# Fitting a minibinder to the helices and strands of a HigA2-like protein

The surface covered by this 63-residue minibinder combines helices, exposed strands and neighbouring loops. It belongs to a HigA2-like helix-turn-helix domain-containing protein from Pseudomonadota, and the sequence shown may be just one domain.

Target sequence: MVLPNQFVGAIVGHPSMRAVIASDVPDVTQVVRTDLRAILVRVVAQTGLSQTRTAKLCATDQPTLSKVLSGRSDSVSTDQLLRWLTHLGCRIEITVEAPRVEGSGAIKACFHE

Starting binder: MSKIRASMREGRDPNDPNSKFFEITLEKGDNKVTMRIRPSDKPGPIPPVSLFYYFVRHPLLLN

In silico complex, binder last:
Amino acid sequence: MVLPNQFVGAIVGHPSMRAVIASDVPDVTQVVRTDLRAILVRVVAQTGLSQTRTAKLCATDQPTLSKVLSGRSDSVSTDQLLRWLTHLGCRIEITVEAPRVEGSGAIKACFHE
Amino acid sequence: MSKIRASMREGRDPNDPNSKFFEITLEKGDNKVTMRIRPSDKPGPIPPVSLFYYFVRHPLLLN
């Protein structure tokens, strides 16, 4: 099972959660991008590698990586951020909740290649 | 009113106490979708982000 126990109420809960940014549909991309960048910053810090070596692992150049980590670039897509995370040793899974399923409060949806 | 709410959290895998993960959750009405990002020595496929947005807007029909 790859799902956490708490699949509902993600806008509230644990003290370690970030504040939820309420936004209209057109703005959700920017919120997710901001969260992914914050995650990427933490993952990079965990590696202990220089930005130059991190950029090599991500198959990019150090100036591009530096701008993204500092939040000064919107030129890198959100899908690119996911690819960098996988190059740094992360697995990414999407889980969908569908309240129409009998006997279950969550449905696991894993991507196939 | 079509608000999409987003939140991010950290957690630990109960089967691996040194393993941290990050989750981003999107909610719109009763629709909820979560992306989990965790360290792994076994890489997996990379989901398209467009699918993440699609699921929060279009509930998955199962059964």
């Amino acid at each position: 099972m790859v799902l956490p126990n708490q699949f509902v109420g993600a806008i509230v809960g644990h003290p370690s959660m970030r504040a939820v940014i309420a936004s209209d549909v057109p703005d959700v991309t920017q919120v997710v991008r901001t969260d992914l960048r914050a995650i990427l910053v933490r993952v990079v810090a965990q590696t202990g590698l220089s930005q130059t070596r991190t950029a090599k692992l991500c198959a990019t150049d150090q100036p591009t990586l530096s701008k993204v980590l500092s939040g000064r670039s919107d030129s890198v897509s959100t899908d690119q951020l996911l690819r960098w995370l996988t190059h740094l040793g992360c697995r990414i899974e999407i889980t969908v909740e569908a309240p129409r399923v009998e006997g279950s409060g969550a449905i696991k949806a894993c991507f196939h290649e | 009113m079509s608000k999409i709410r987003a939140s991010m959290r950290e957690g630990r895998d109960p089967n691996d106490p040194n393993s941290k993960f990050f989750e981003i959750t999107l909610e719109k009405g009763d629709n909820k979708v979560t992306m989990r990002i965790r360290p792994s020595d076994k890489p997996g496929p990379i989901p398209p982000v467009s699918l993440f947005y699609y699921f929060v807007r279009h509930p998955l029909l199962l059964n």

Every structure and outcome here is computed, so prediction rather than experiment settles each comparison. Each step edits the template, meaning the best binder so far, and edited residues always belong to the binder.

## Step 1: Val33 to Leu and Leu51 to Lys

This pair underperforms the template in silico by a wide margin and is dropped. On the binder's third strand, Leu33 keeps valine's contact with target Val96. In the helix, Leu51 rests against target Phe111, whereas lysine only grazes it and Ile94. The binder shifts, and its Ser40 loses a backbone hydrogen bond to target Gly89. A charge on a nonpolar patch is a plausible cause, though neither edit is tested alone.

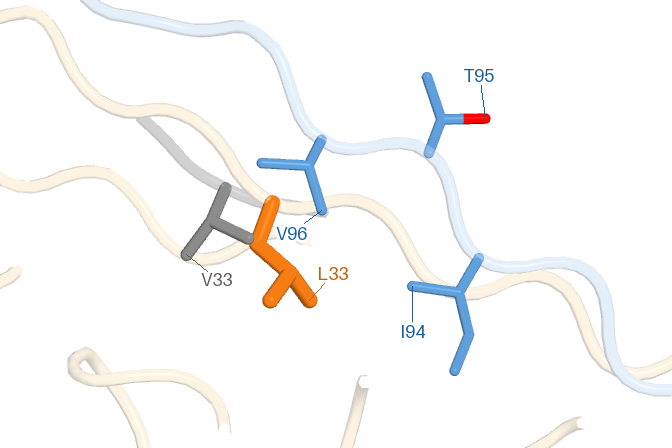
Val33 to Leu beside target Ile94, Thr95 and Val96, with the old side chain gray, the new one orange and the target's residues blue. These views use one predicted model apiece and draw its polar contacts as dashes; a bond that most other predictions lack is treated as absent in the text.

## Step 2: Ile46 to Pro and Leu61 to Tyr

The variant outperforms the template in silico and replaces it. In the loop before the binder's helix, Pro46 touches target Leu82, Arg83 and Thr86 just as isoleucine does, while binder Pro43 newly settles against target Thr86 and Gly89. Neither residue at helix position 61 makes a lasting contact here. Proline restricts the backbone and may hold the loop in a suitable shape.

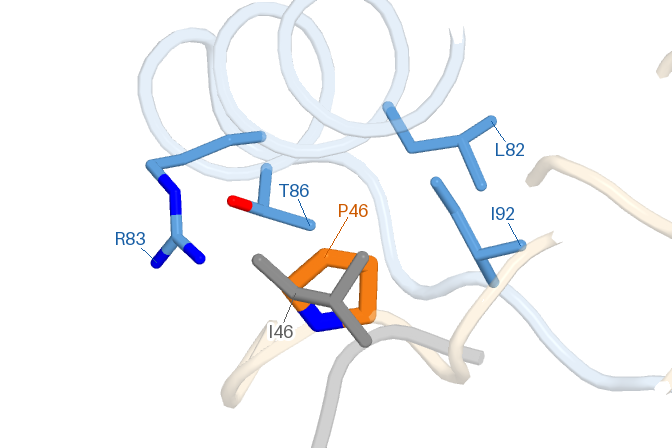
Ile46 to Pro near target Leu82, Arg83, Thr86 and Ile92.

## Step 3: Lys20 to Leu and Pro59 to Tyr

In silico, this design outperforms the template, and both edits carry forward. Position 20, on the second strand, stays marginal: lysine brushes target Gln46, and leucine brushes Gln46 and Arg42. In the helix, Pro59 has no stable partner, but tyrosine lies against target Val96, Ala98, Val101 and Ile107. A broad ring covering this nonpolar patch is the likelier source of the gain.

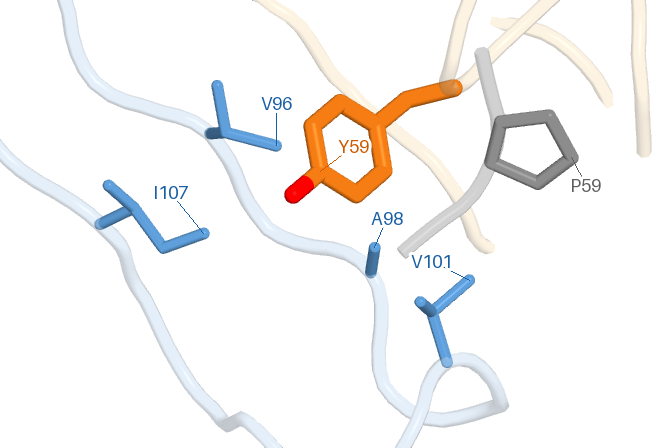
Pro59 to Tyr among target Val96, Ala98, Val101 and Ile107, with the old binder laid onto the new pose.

## Step 4: Ile24 to Val and Ile37 to Gln

The result underperforms heavily in silico, and the template stands. No reliable complex is predicted, so only the old contacts offer clues. Ile24, on the second strand, meets target Asp35, Leu36 and Ile39, while Ile37, on the third, meets target Ile39, Leu85, Cys90 and Ile92. Shortening one and making the other polar probably weakens a shared hydrophobic core.

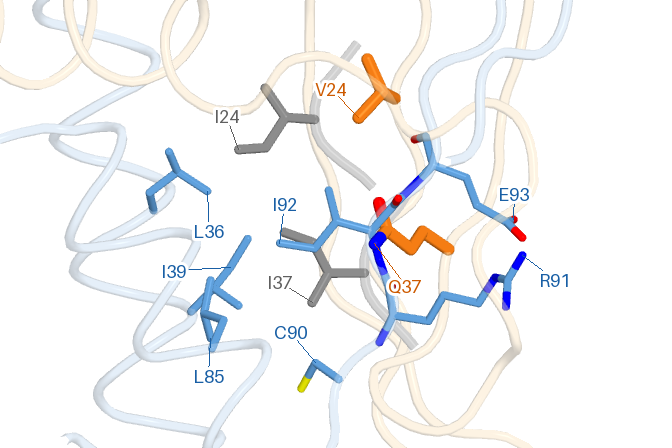
Ile37 to Gln and Ile24 to Val, laid onto the earlier pose near target Leu36, Ile39, Leu85 and Cys90 through Glu93.

## Step 5: Ile24 to Val and Arg38 to Asp

These edits underperform severely in silico and are discarded. The model finds no dependable placement for the binder. In the template, third-strand Arg38 pairs its backbone with target Arg91, despite their like charges, and forms a salt bridge with target Glu93. Aspartate cannot make that bridge and may repel the glutamate. However, Val24 features in both this loss and the previous one, and could account for either.

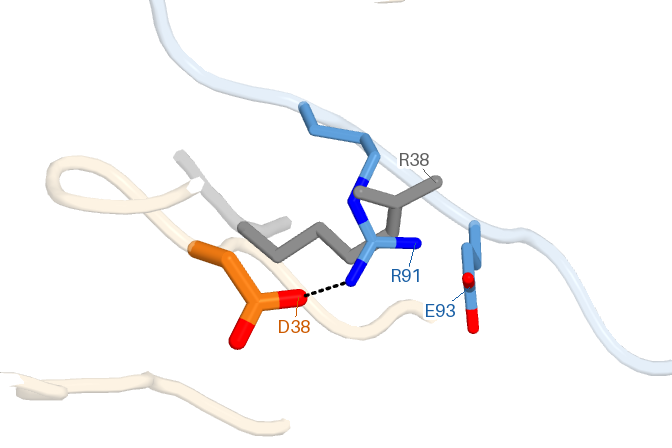
Arg38 to Asp beside target Arg91 and Glu93.

## Step 6: Leu26 to Phe and Thr34 to Ser

The variant roughly matches the template in silico and is not adopted. On the second strand, Phe26 keeps leucine's contacts with target Val28 and Val32 and adds Val31, but binder Met35 and Val49 lose touch with target Leu82. Gains and losses may cancel. Ser34 preserves the third strand's backbone hydrogen bond to target Thr95.

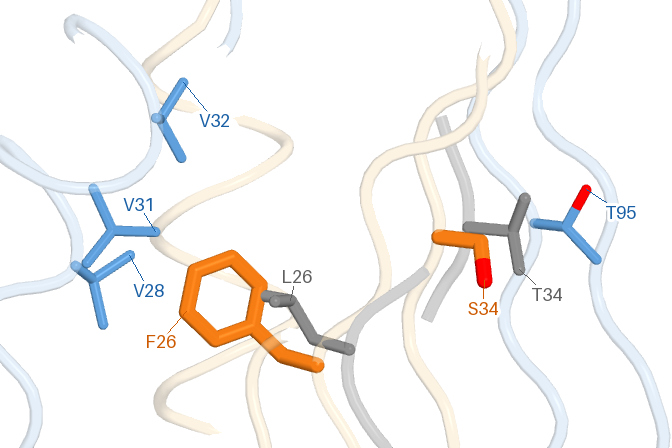
Leu26 to Phe and Thr34 to Ser with target Val28, Val31, Val32 and Thr95.

## Step 7: Thr34 to Ser and Val49 to Ile

The in silico result is about level, leaving the template in place. Ser34 again bonds to target Thr95 through its backbone, which needs no particular side chain. At the start of the helix, Ile49 reproduces valine's packing on target Thr78, Asp79 and Leu82 and its hydrogen bond to Asp79. The extra carbon finds no new partner.

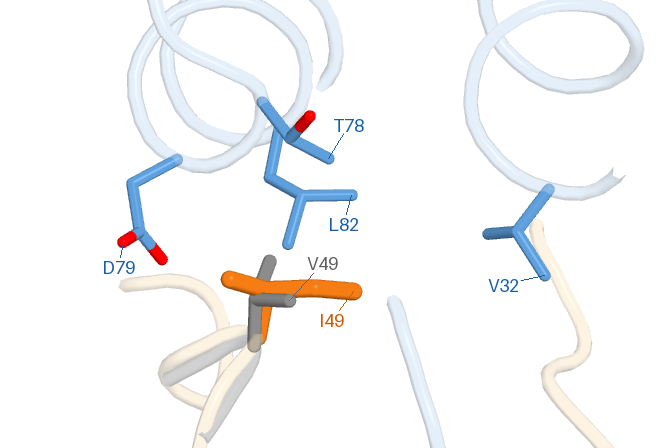
Val49 to Ile near target Val32, Thr78, Asp79 and Leu82.

## Step 8: Glu10 to Thr and Lys32 to Arg

This pair makes little difference in silico and is set aside. On the first strand, Glu10 touches target Ser16 and forms a salt bridge with Arg42, whereas threonine merely skims that region. On the third, Arg32 retains the backbone bond to target Glu97 and adds a salt bridge to it. One ion pair may offset the other, or both may matter little.

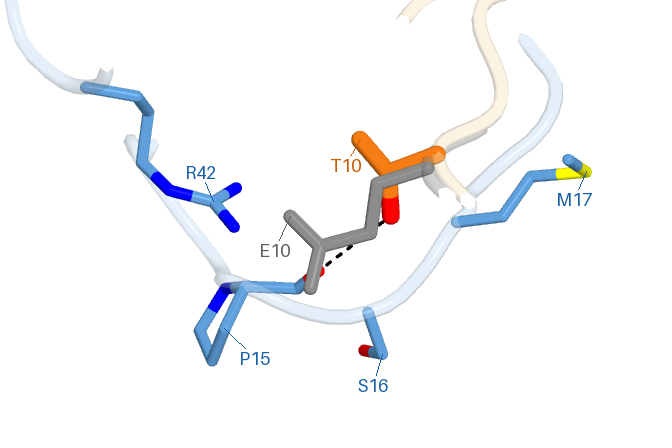
Glu10 to Thr near target Pro15, Ser16, Met17 and Arg42.

## Step 9: Ser7 to Leu and Phe55 to Leu

The design holds about even in silico, so the template stays. First-strand Ser7 touches target Ala19, while leucine only brushes Val20. In the helix, Phe55 spans target Ile94, Val96 and Ala109, and leucine keeps just Val96. An aromatic ring therefore seems dispensable here.

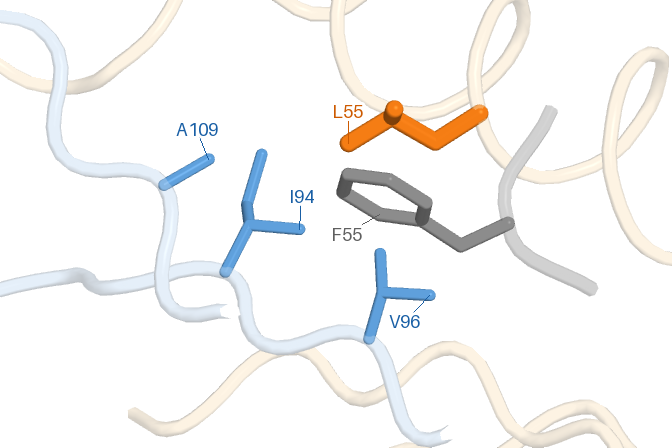
Phe55 to Leu beside target Ile94, Val96 and Ala109.

## Step 10: Pro47 to Ala and Tyr59 to Lys

In silico, the variant underperforms by a long way and is rejected. Loop residue Pro47 nestles against target Ile92, Ile94 and Phe111, but alanine loses these and scarcely reaches Thr86. Lys59 retains only target Val96 from the patch that tyrosine covers. Both edits give up nonpolar packing, and either could drive the loss.

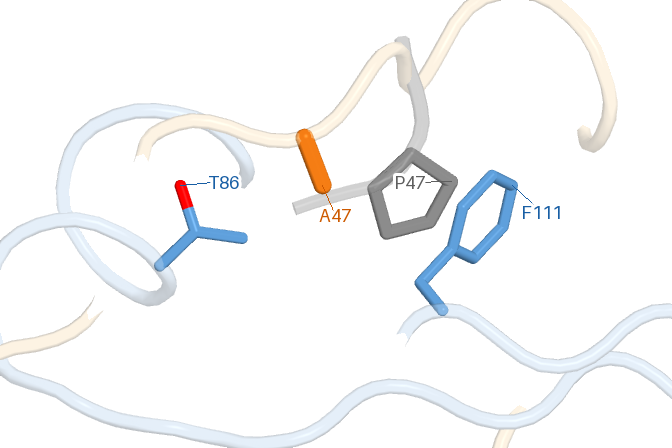
Pro47 to Ala near target Thr86 and Phe111, with the old binder laid onto the new pose.

## Step 11: Thr34 to Tyr and Pro45 to Tyr

The paired tyrosines underperform in silico and are not kept. Tyr34 preserves the backbone bond to target Thr95, packs against Thr95 and Glu97, and hydrogen-bonds to Glu97. In the loop, Tyr45 gives up proline's contact with target His112, keeps Glu113 and gains a backbone bond to Phe111. These mostly richer contacts do not explain the decline, though losing proline may loosen the loop.

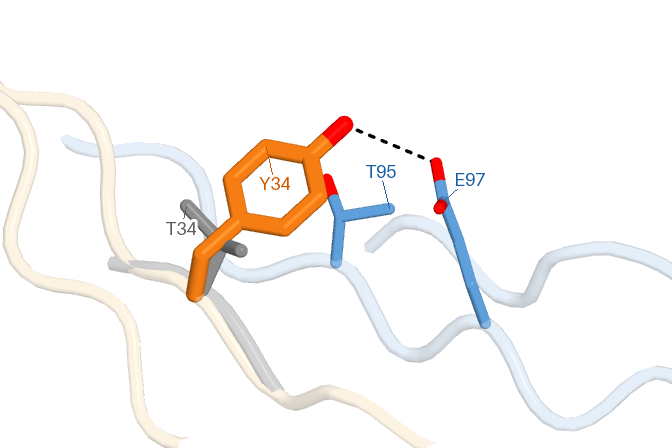
Thr34 to Tyr beside target Thr95 and Glu97.

## Step 12: Leu20 to Pro and Asp30 to Gly

Little changes in silico, and the template is retained. Pro20 loses leucine's faint contacts with target Arg42 and Gln46. In the turn before the third strand, Gly30 gives up aspartate's salt bridge to target Arg100 and most of its contact with Pro99. Both positions appear peripheral, which supports Tyr59 as the main contributor in step 3.

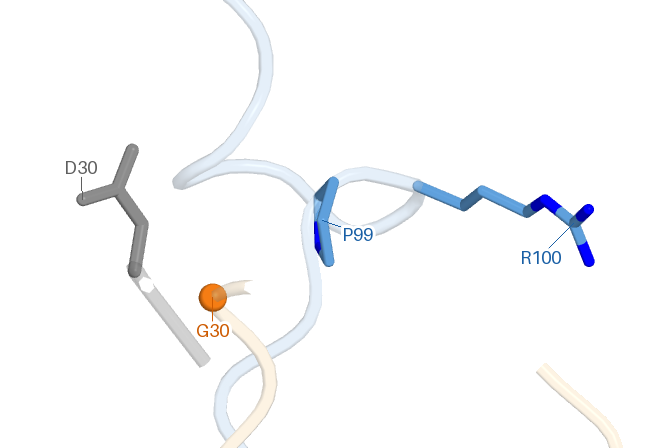
Asp30 to Gly near target Pro99 and Arg100.

## Step 13: Met35 to Arg and Phe55 to Trp

This combination underperforms sharply in silico and is abandoned. The prediction yields no trustworthy complex. In the template, third-strand Met35 lies against target Leu82 and Ile92, where arginine would probably bury a charge. Tryptophan may also crowd target Ile94, Val96 and Ala109, the partners of Phe55. The two effects cannot be separated.

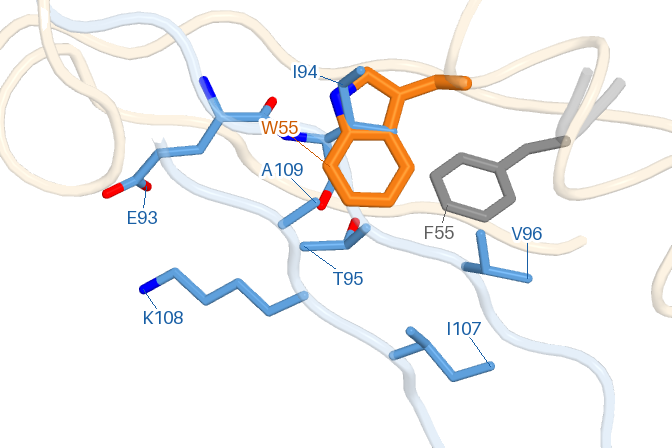
Phe55 to Trp, laid onto the earlier pose near target Glu93 through Val96 and Ile107 through Ala109.

## Step 14: Ala6 to Trp and Tyr61 to Leu

The variant performs much like the template in silico and does not replace it. First-strand Ala6 makes a backbone bond to target Val20. Tryptophan instead packs on Val20, Val31 and Asp35 and hydrogen-bonds to Asp35. Leu61 loses the contact that Tyr61 has with target Val25 in this template. Unless tryptophan compensates, Tyr61 contributes little, pointing to Pro46 as the useful edit in step 2.

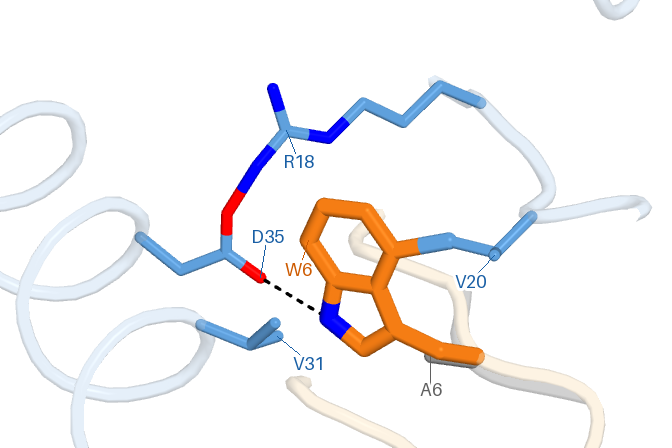
Ala6 to Trp among target Arg18, Val20, Val31 and Asp35.

## Step 15: Lys42 to Glu and Pro48 to Ile

These loop edits underperform markedly in silico, so the template remains. No convincing bound arrangement emerges. In the template, Lys42 has a backbone-mediated hydrogen bond to target Arg91, and Pro48 hardly touches target Asp79 and Phe111. Such light contacts do not explain the loss, which may instead reflect a change in loop shape.

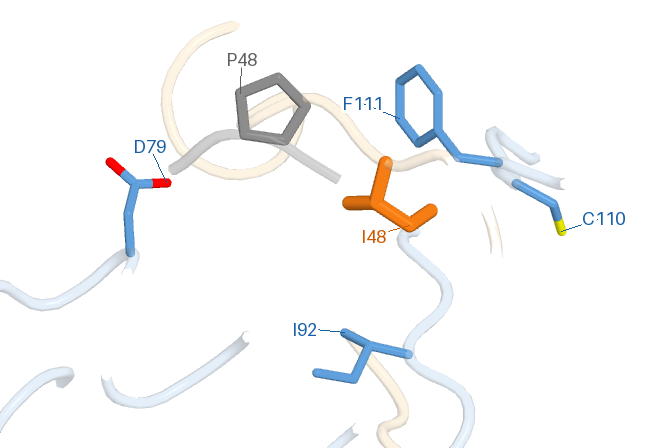
Pro48 to Ile, laid onto the earlier pose near target Asp79, Ile92, Cys110 and Phe111.

## Step 16: Ile4 to Val and Arg38 to Tyr

The design underperforms substantially in silico and goes no further. Position 4 switches its backbone bond from target Ala22 to Val25, suggesting that the first strand has moved. Tyr38 keeps the backbone bond to target Arg91 and packs on Arg91 and Glu93, but cannot form arginine's salt bridge. As in step 5, losing that bridge may matter, though the accompanying edit clouds the inference.

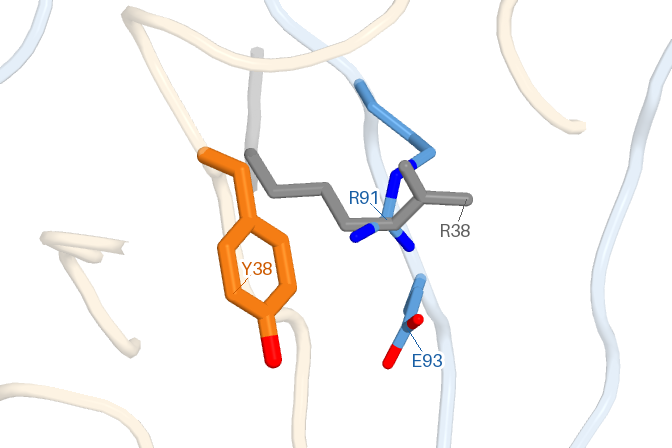
Arg38 to Tyr beside target Arg91 and Glu93.

## Step 17: Phe52 to Met and Phe55 to Ile

In silico, these helix edits greatly underperform, and the template is unchanged. Phe52 bridges target Val32 and Ile94, while methionine reaches only Ile94. Ile55 loses target Ala109 and only brushes Ile94 and Val96. Since leucine is tolerated at position 55, the likelier causes are the lost ring at 52, isoleucine's branching near the backbone, or both.

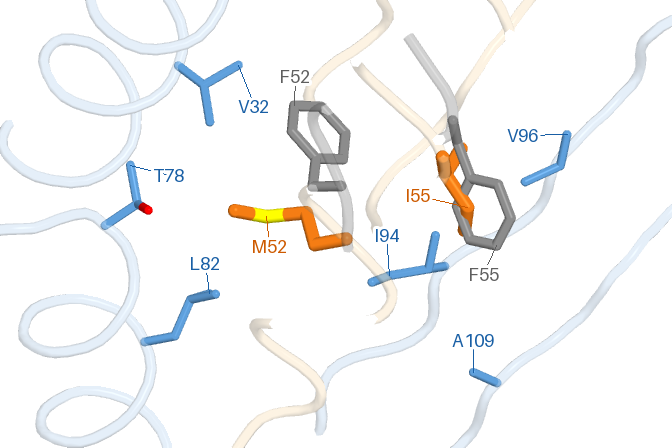
Phe52 to Met and Phe55 to Ile among target Val32, Thr78, Leu82, Ile94, Val96 and Ala109.

## The resulting design

The best design comes from step 3 and carries Lys20 to Leu, Ile46 to Pro, Pro59 to Tyr and Leu61 to Tyr. It far outperforms the starting binder in silico, with a confidently predicted interface.

Final binder: MSKIRASMREGRDPNDPNSLFFEITLEKGDNKVTMRIRPSDKPGPPPPVSLFYYFVRHYLYLN

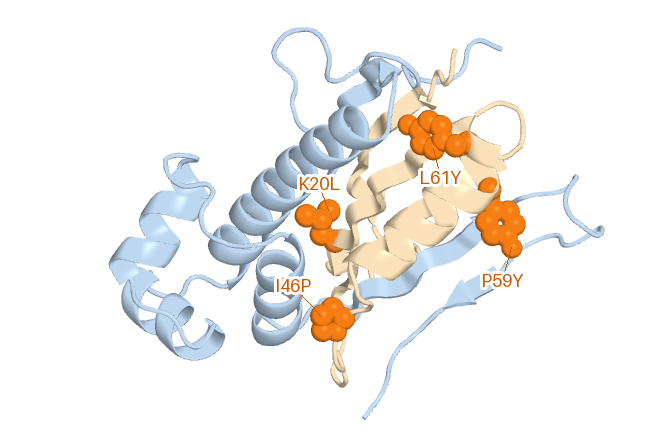
The whole final complex, with the target pale blue, the binder pale orange and the side chains that differ from the start as orange spheres.

## What this target wants

The predictions favor a binder whose strands pair with the target's backbone along Arg18 to Ala22 and Gly89 to Glu97, enclosing a nonpolar core. Binder Ile24, Met35 and Ile37 supply hydrophobic bulk against target Leu36, Ile39, Leu82 and Ile92. The binder's helix adds rings, with Phe52 between target Val32 and Ile94, and Tyr59 over Val96, Ala98, Val101 and Ile107. A proline-rich loop at binder positions 45 to 48 also appears favored, as does Arg38 facing target Glu93.

Binder positions 10, 20, 30 and 32 look permissive, and additional contacts alone do not ensure a better prediction. Although paired edits leave individual blame uncertain, the predictions argue against polar or charged side chains at binder positions 35, 37, 51 and 59, against trimming Ile24 or Phe52, and against removing the loop's prolines.